Designing an antibody Fv against an acyl carrier protein

The target, an acyl carrier protein from a Betaproteobacteria bacterium: MRIDADLPDLAVYDEIITIFVERLNVTVPSLDADLLASGVLDSLALVELLVQLEGRYGIQIALETLDFDDFRSVAAIAAFIARERANGAKVQPLQ

The starting antibody Fv: VH: QVQLVQSGAEVKKPGASVKVSCKASGYTFNSYLSVWVRQAPGQGLEWMGDLLVVVGATFYSENFKGRVTMTRDTSTSTVYMELSSLRSEDTAVYYCARLNVETRSIEHWGQGTLVTVSS VL: DIQMTQSPSSLSASVGDRVTITCQASQDISGELSWYQQKPGKAPKLLIYYADNLADGVPSRFSGSGSGQDYTLTISSLQPEDFATYYCLQSKSGPRTFGQGTKLEIK

Co-folded model of the target and the binder:
């Protein structure tokens, strides 16, 4: 039975932080730290992050529905992944 | 064959705006960083900003923040750079370019667009 | 912001000479540096990426080296077609910054 909340799995927070440390070579100060305004997440880092998220979680980023605020913090990214995975558990149109 | 084709040269008066287009062909439009760089006559290269096409995120140079807007039209594979409140110092060749995220280098450049700002 | 300082600003050399151009970053950029050649009236052309990787179609007389803050472009045997201005670019972090350029003139 699937957990019925859209809240992020705690393991997802750890996985995202690991991407930042290992792939982006940065340490995240806190889950709510503003990654865009602080410059931690610049253009190249954001590209690498999107690639890692798509590959790791099997999500497909829909250009027209993407909200940049979803990438403003680790907490926001985790919530985004939880929403996308919940949508993926439902029947979706073929891509 | 990757190609970046820019709109033609423009002559503007101080205080006006200019919007330069850059049409991409020959690769997946949404998988690359669009980069804008300018070069004043006899001067070096100056980064203006990045547009991450897949999400529409923009990263502007502080020298242009507040005056520059970069946008995309995914249906026509075109990116735009608009610079407002033009001054004579904005006279330059404006390049669109594509950064390859794997090599972290600018592999492809448009032909450049001369913008002349004069009274 | 990471500043890039190129040396020299201009250089005259003869065909066949070995030429070196340097870029110094204001902080460690971990090899995330690229070199560009620009001829008058033309867009820049990529020569070297990731400090020492030769871009496709670039003659093997061009090479790059360096790490940390200090990077070098070398032309091992200067040819007449190498007359141009050369730029480095750091891509370690935003904002992206170019060196001020090095104008290479052939004697």
């Amino acid at each position: 039975m699937r957990i019925d909340a859209d809240l992020p799995d705690l393991a997802v927070y750890d996985e995202i932080i690991t991407i930042f440390v290992e792939r982006l070579n940065v340490t995240v100060p806190s889950l709510d730290a503003d990654l865009l305004a602080s410059g931690v997440l610049d253009s190249l880092a954001l590209v690498e992050l999107l690639v890692q998220l798509e590959g790791r979680y099997g999500i497909q980023i829909a250009l027209e529905t993407l909200d940049f605020d979803d990438f403003r913090s680790v907490a926001a990214i985790a919530a985004f992944i939880a929403r996308e995975r919940a949508n993926g558990a439902k029947v979706q149109p073929l891509q | 064959q990757v190609q970046l084709v820019q709109s033609g040269a423009e002559v503007k008066k101080p205080g006006a705006s200019v919007k330069v287009s850059c049409k991409a062909s020959g690769y997946t439009f949404n998988s690359y960083l669009s980069v804008w760089v300018r070069q004043a006559p006899g001067q070096g290269l100056e980064w203006m900003g990045d547009l991450l096409v897949v999400v529409g995120a923009t990263f502007y140079s502080e020298n242009f923040k507040g005056r520059v807007t970069m946008t995309r039209d995914t249906s026509t594979s075109t990116v735009y750079m608009e610079l407002s409140s033009l001054r004579s110092e904005d006279t330059a060749v404006y390049y669109c370019a594509r950064l390859n995220v794997e090599t972290r280098s600018i592999e492809h450049w448009g032909q450049g667009t001369l913008v002349t700002v004069s009274s | 912001d990471i500043q890039m300082t190129q040396s020299p600003s201009s250089l005259s050399a003869s065909v066949g000479d070995r030429v070196t151009i340097t870029c110094q970053a204001s902080q460690d950029i971990s090899g995330e540096l690229s070199w560009y050649q620009q001829k008058p009236g033309k867009a820049p052309k990529l020569l070297i990426y990731y400090a020492d990787n030769l871009a496709d179609g670039v003659p093997s007389r061009f090479s790059g080296s360096g790490s940390g803050q200090d990077y070098t472009l070398t032309i091992s045997s200067l040819q007449p077609e190498d007359f141009a201005t050369y730029y480095c670019l750091q891509s370690k972090s935003g904002p992206r910054t170019f060196g001020q350029g090095t104008k290479l003139e052939i004697k």

The site is largely helical, with target Leu44, Leu46, Val47, Leu50 and Phe68 alongside the polar Asp42, Ser43 and Glu48. All structures and binding outcomes here are computed predictions, not measurements. Numbering is sequential along each chain. Each step mutates the template, meaning the best design so far.

Step 1 changes heavy-chain Leu52 to Phe and Phe59 to Leu, and light-chain Arg96 to Lys. The starting design cannot be placed reliably on the target, so its contacts are unknown. What is the binding outcome?

Prediction: Impaired binding. The variant's placement is also uncertain, leaving the decline unexplained.

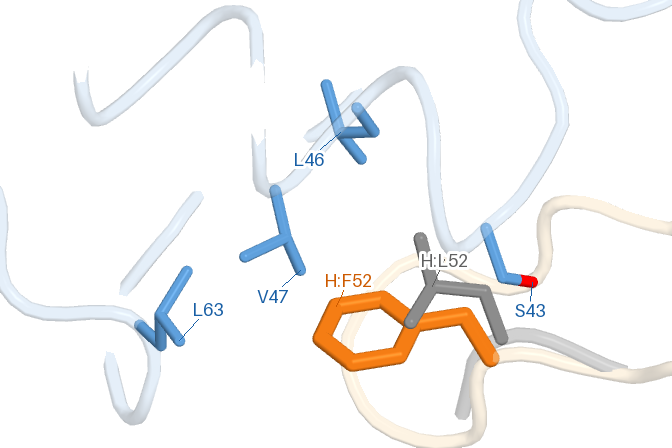
Heavy-chain Leu52 to Phe near target Ser43, Leu46 and Val47, overlaid with the old side chain gray, the new orange and target residues blue. Here and below, any dashes link polar atoms that lie close in one sampled model; some don't hold up in repeat predictions, and the text doesn't count them.

Step 2 changes heavy-chain Asp50 to Glu, Gly56 to Met and Ala57 to Met. Should we expect improvement?

Prediction: No, expect no meaningful change. The binding mode remains unresolved, and the template stays.

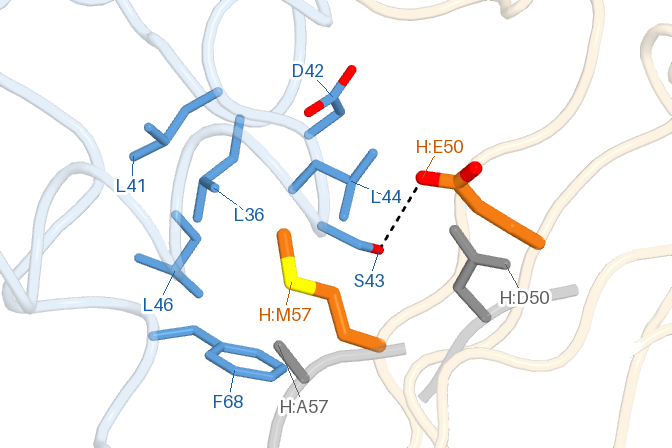
Heavy-chain Ala57 to Met and Asp50 to Glu, with target Leu36, Asp42, Ser43 and Phe68.

Step 3 changes heavy-chain Leu33 to Phe and Leu52 to Gln, and light-chain Arg96 to Lys. How does the variant compare with the template?

Prediction: It binds worse. There are no dependable contacts to say why.

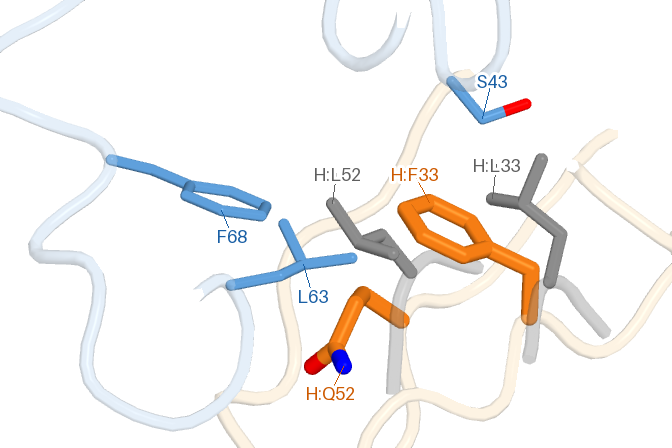
Overlay of heavy-chain Leu33 to Phe and Leu52 to Gln, with target Ser43, Leu63 and Phe68.

Step 4 changes heavy-chain Val54 to Leu, Val55 to Phe, Ala57 to Tyr and Arg104 to Met. If we ordered this variant, would it bind better or worse?

Prediction: Worse; binding drops. With the complex unresolved, no single mutation can be blamed.

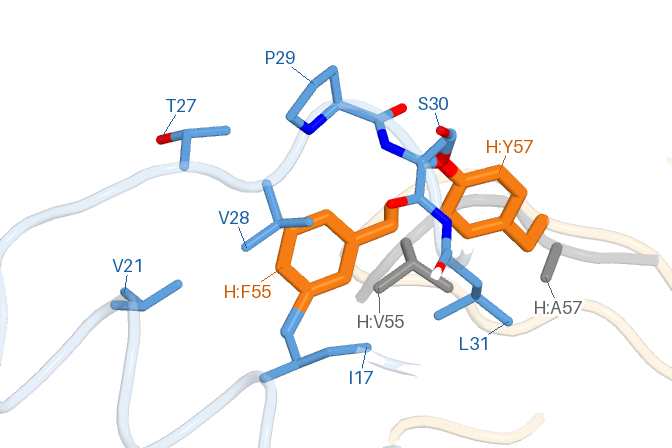
Overlay of heavy-chain Val55 to Phe and Ala57 to Tyr, with target Ile17, Val21, Val28 and Leu31.

Step 5 changes only heavy-chain Tyr32 to Leu, in CDR-H1. How does it fare?

Prediction: It fares worse. Losing the aromatic side chain is costly here for unclear reasons, and the starting design remains the template.

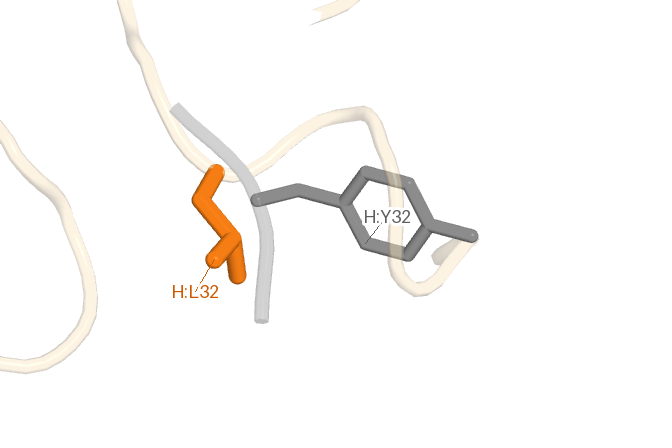
Heavy-chain Tyr32 to Leu, with no target residue near enough to draw.

Step 6 changes heavy-chain Val55 to Phe and Val101 to Thr, and light-chain Ser91 to Thr. How would binding shift?

Prediction: It would probably strengthen. This becomes the template, and a defined interface emerges. Heavy-chain Phe55, in CDR-H2, nestles among target Leu46, Leu50, Leu63, Leu66 and Phe68. Heavy-chain Thr101, in CDR-H3, meets target Leu44 and Val47, while light-chain Thr91 grazes that leucine. Burying a ring in this nonpolar patch plausibly helps, although Phe55 was not sufficient alongside the other mutations of step 4.

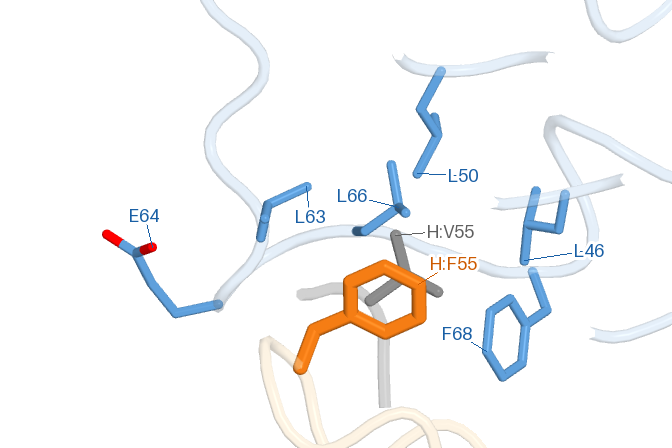
Heavy-chain Val55 to Phe, with target Leu46, Leu50, Leu63, Leu66 and Phe68.

Step 7 changes heavy-chain Phe55 to Tyr in that patch, and light-chain Thr91 to Ile, Gly94 to Ala and Arg96 to His in CDR-L3. The glycine's backbone hydrogen-bonds to target Asp42. The arginine forms a salt bridge with target Asp42, hydrogen-bonds to Ser43 and rests against Leu44. What is the outcome?

Prediction: Impaired binding. The variant loses its defined placement and is dropped. A buried hydroxyl or a lost salt bridge could contribute.

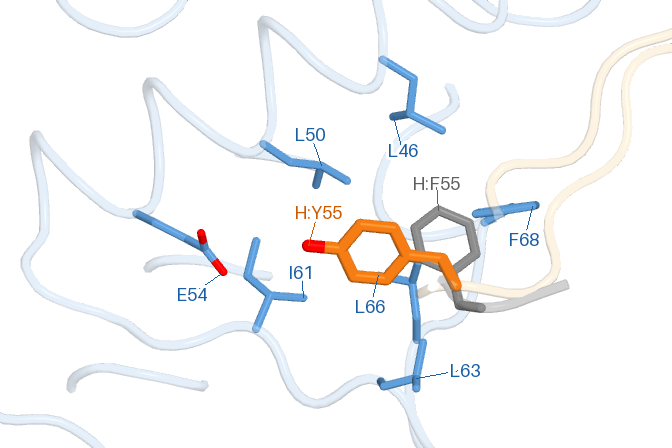
Heavy-chain Phe55 to Tyr, with target Leu46, Leu50, Leu66 and Phe68.

Step 8 changes heavy-chain Tyr32 to Leu and Val53 to Leu, where neither original keeps a target contact, and light-chain Gly94 to Ile, at the backbone bond to target Asp42. Should we expect improvement?

Prediction: No, expect a decline. The geometry is too uncertain to give a cause, and the template stays.

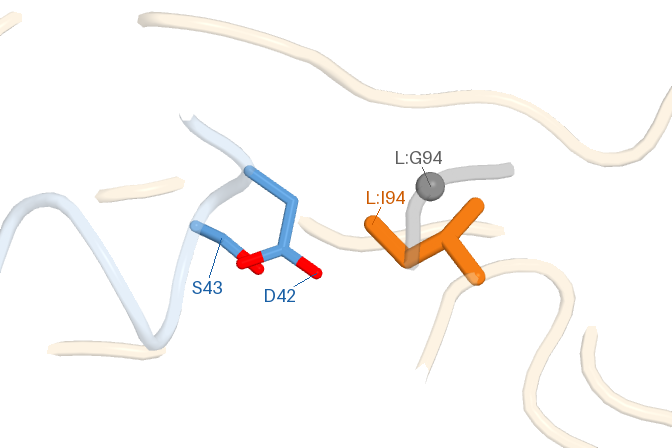
Light-chain Gly94 to Ile, with target Asp42 and Ser43.

Step 9 again makes heavy-chain Tyr32 to Leu and light-chain Gly94 to Ile, now with heavy-chain Leu52 to Val and Leu99 to Phe. Leu52 lies against target Leu46 and Val47, and Leu99 against target Leu44. How does this compare with the template?

Prediction: It binds better, and all four mutations carry forward. Heavy-chain Val52 keeps its neighbours and adds target Ser43, while heavy-chain Phe99 stays on target Leu44. Light-chain Ile94 trades the hydrogen bond for packing against target Asp42, and heavy-chain Phe55 reaches target Phe71. The smaller valine may let the surfaces settle together. Two of these mutations also appear in step 8, so context seems to matter.

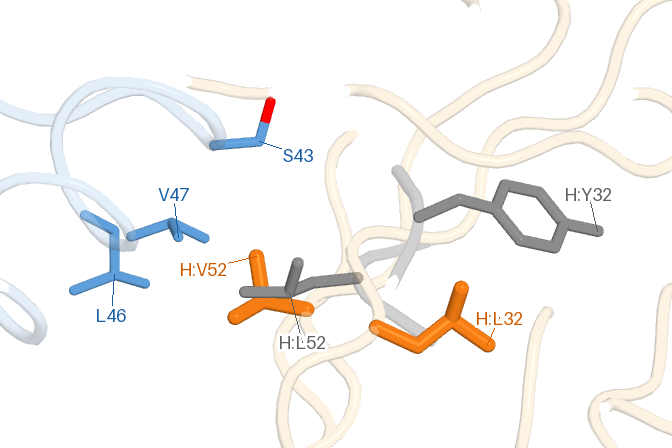
Heavy-chain Leu52 to Val and Tyr32 to Leu, with target Ser43, Leu46 and Val47.

Step 10 changes heavy-chain Thr28 to Lys, Phe55 to Tyr and Phe59 to Leu. Thr28 has no lasting contact, Phe55 occupies the nonpolar patch, and Phe59 covers target Leu36, Asp42 and Ser43. Would this variant bind better or worse?

Prediction: Far worse; binding drops sharply. No clear placement survives, and the template stays. Either phenylalanine may be hard to replace.

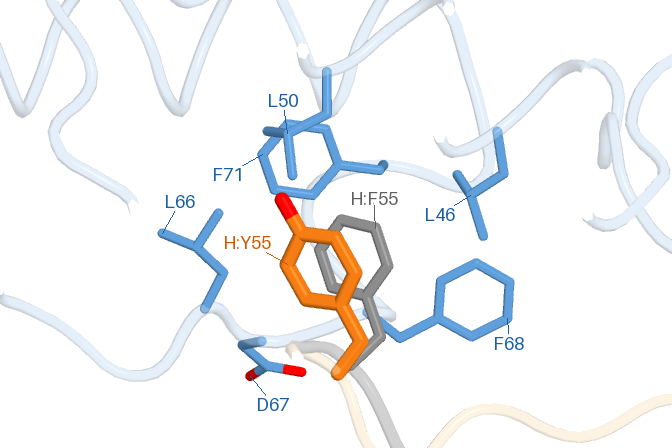
Heavy-chain Phe55 to Tyr laid onto the earlier pose, with target Leu46, Leu50, Phe68 and Phe71.

Step 11 changes heavy-chain Leu33 to Gly, Asp50 to Gln and, again, Phe55 to Tyr. Leu33 touches target Ser43, Leu44 and Val47, and Asp50 hydrogen-bonds to that serine. How does it fare?

Prediction: It fares far worse, with no trustworthy pose, and is dropped. Every Tyr55 variant has declined, suggesting that the patch disfavors a hydroxyl, but that mutation is never isolated. Glycine also removes a packing side chain.

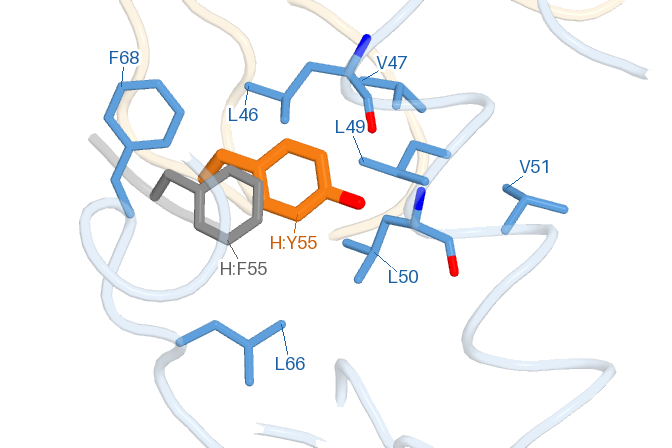
Heavy-chain Phe55 to Tyr laid onto the earlier pose, with target Leu46, Val47, Leu50 and Phe68.

Step 12 changes heavy-chain Asn30 to Tyr and Phe59 to Leu, and light-chain Ile94 to Glu. Asn30 brushes target Ile61 and Glu64, while the other two both contact target Asp42. How would binding shift?

Prediction: It would likely weaken greatly, so the template stays. Glutamate might repel target Asp42, and Leu59 recurs from the declines of steps 1 and 10, but the uncertain structure cannot settle the cause.

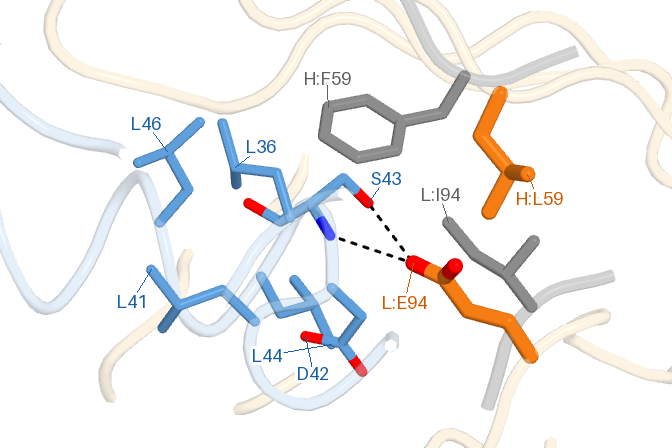
Heavy-chain Phe59 to Leu and light-chain Ile94 to Glu, with target Leu36, Asp42 and Ser43.

Step 13 changes only light-chain Arg96 to Met. In this template the arginine hydrogen-bonds to target Ser43 and touches Leu44, without its earlier salt bridge. What is the outcome?

Prediction: Greatly improved binding, giving a new template. Methionine keeps the contact with target Leu44, which light-chain Ile94 now shares. Heavy-chain Arg104 gains a salt bridge to target Glu48, and heavy-chain Thr101 exchanges target Leu44 for Val51. A neutral, flexible side chain probably suits the leucine better than an unpaired charge does, even at the price of a hydrogen bond.

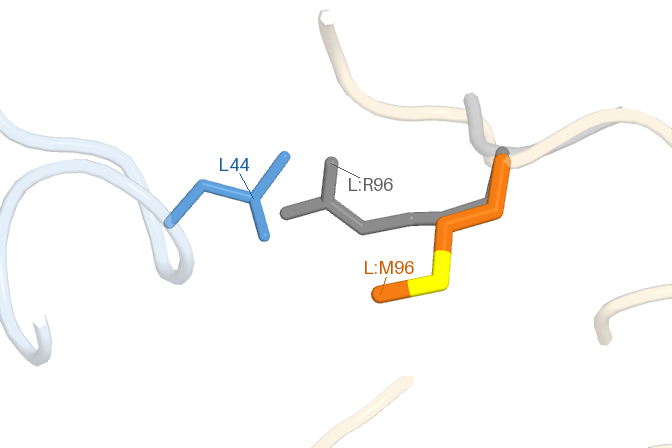
Overlay of light-chain Arg96 to Met, with target Leu44.

Step 14 changes heavy-chain Val52 to Thr and Thr101 to Val, and light-chain Ser93 to Ala. Val52 contacts target Ser43, Leu46 and Val47; Thr101 meets target Val47 and Val51; Ser93 skims target Leu44. Should we expect improvement?

Prediction: No, expect a decline, leaving the template unchanged. Heavy-chain Thr52 retains only target Leu46. Heavy-chain Val101 adds contact with target Glu48, which loses its salt bridge to heavy-chain Arg104. Either loss could be responsible.

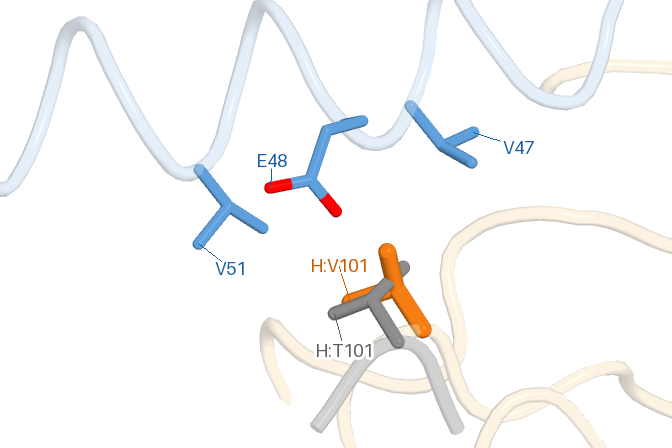
Heavy-chain Thr101 to Val, with target Val47, Glu48 and Val51.

Step 15 changes heavy-chain Ser31 to Asp and Ala57 to Ile, and light-chain Asn53 to Ser. Only Ala57 has a consistent contact, with target Phe68. How does this compare with the template?

Prediction: It binds better, and all three mutations are kept. Heavy-chain Ile57 spans target Leu36 and Phe68, and heavy-chain Phe59 regains a contact with that leucine lost in step 13. Isoleucine's longer nonpolar reach is a plausible reason, though it is not tested alone.

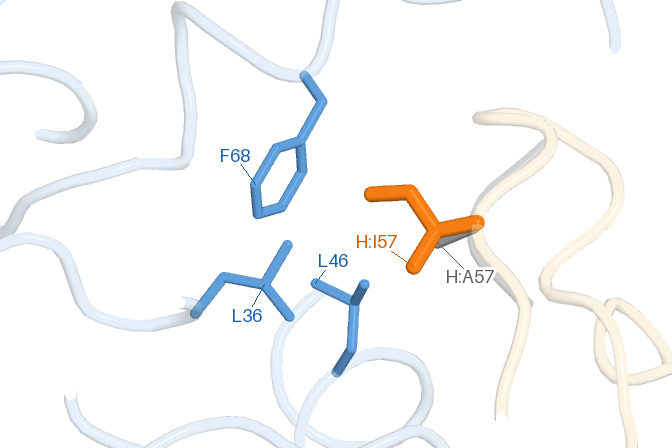
Heavy-chain Ala57 to Ile, with target Leu36, Leu46 and Phe68.

Step 16 changes heavy-chain Val53 to Leu, and light-chain Gly31 to Asp and Ser93 to Asn. Ser93 grazes target Leu44, and the others hold no stable contact. Would this variant bind better or worse?

Prediction: Neither, it is about the same, so the template stays. Heavy-chain Leu53 just reaches target Leu63, and light-chain Asn93 only skims target Leu44. These positions may be too peripheral to matter much.

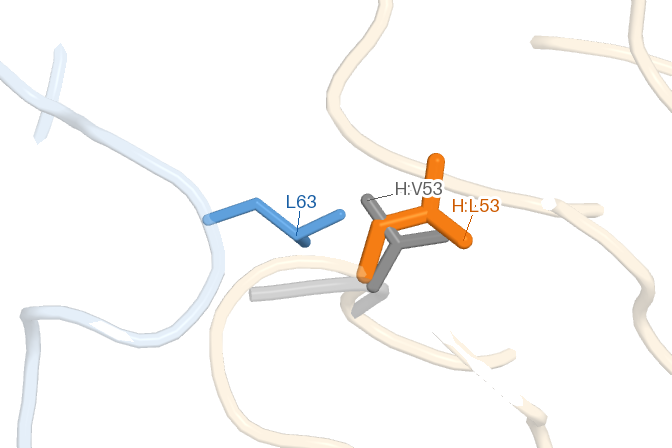
Heavy-chain Val53 to Leu, with target Leu63.

The best design combines steps 6, 9, 13 and 15. It has a confidently modelled interface and is predicted to bind far better than the start.

Its sequence: VH: QVQLVQSGAEVKKPGASVKVSCKASGYTFNDLLSVWVRQAPGQGLEWMGDLVVVFGITFYSENFKGRVTMTRDTSTSTVYMELSSLRSEDTAVYYCARFNTETRSIEHWGQGTLVTVSS VL: DIQMTQSPSSLSASVGDRVTITCQASQDISGELSWYQQKPGKAPKLLIYYADSLADGVPSRFSGSGSGQDYTLTISSLQPEDFATYYCLQTKSIPMTFGQGTKLEIK

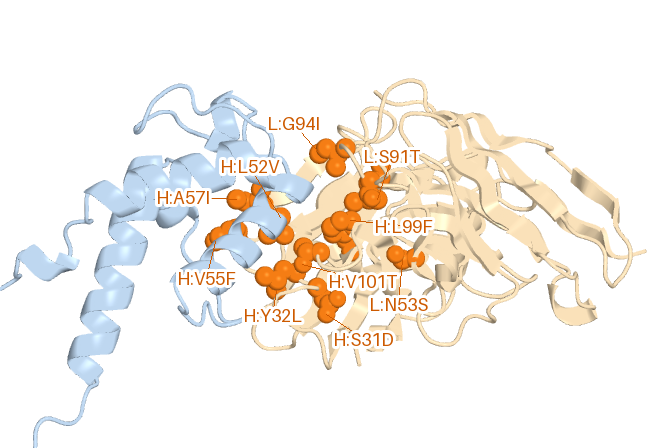
The final complex, with the target pale blue, the binder pale orange and side chains that differ from the start as orange spheres.

The predictions favor broad nonpolar coverage of this target, much of it from CDR-H2. That means heavy-chain Phe55 in the leucine-rich patch, compact Val52 against target Leu46 and Val47, and heavy-chain Ile57 and Phe59 over target Leu36. Hydrophobic heavy-chain Phe99 and light-chain Ile94 and Met96 surround target Leu44, with the methionine best supported by an isolated mutation. Heavy-chain Tyr27, Phe29 and Leu33 extend the packing.

The favored design also keeps a few polar residues: heavy-chain Asp50 bonded to target Ser43, heavy-chain Arg104 paired with target Glu48, and a small threonine at heavy-chain 101. The predictions argue against charge at light-chain 96 once it lacks a partner. More tentatively, since these mutations come in groups, they disfavor hydroxyls at heavy-chain 52 and 55, losing the ring at heavy-chain 59, and an acid at light-chain 94 beside target Asp42.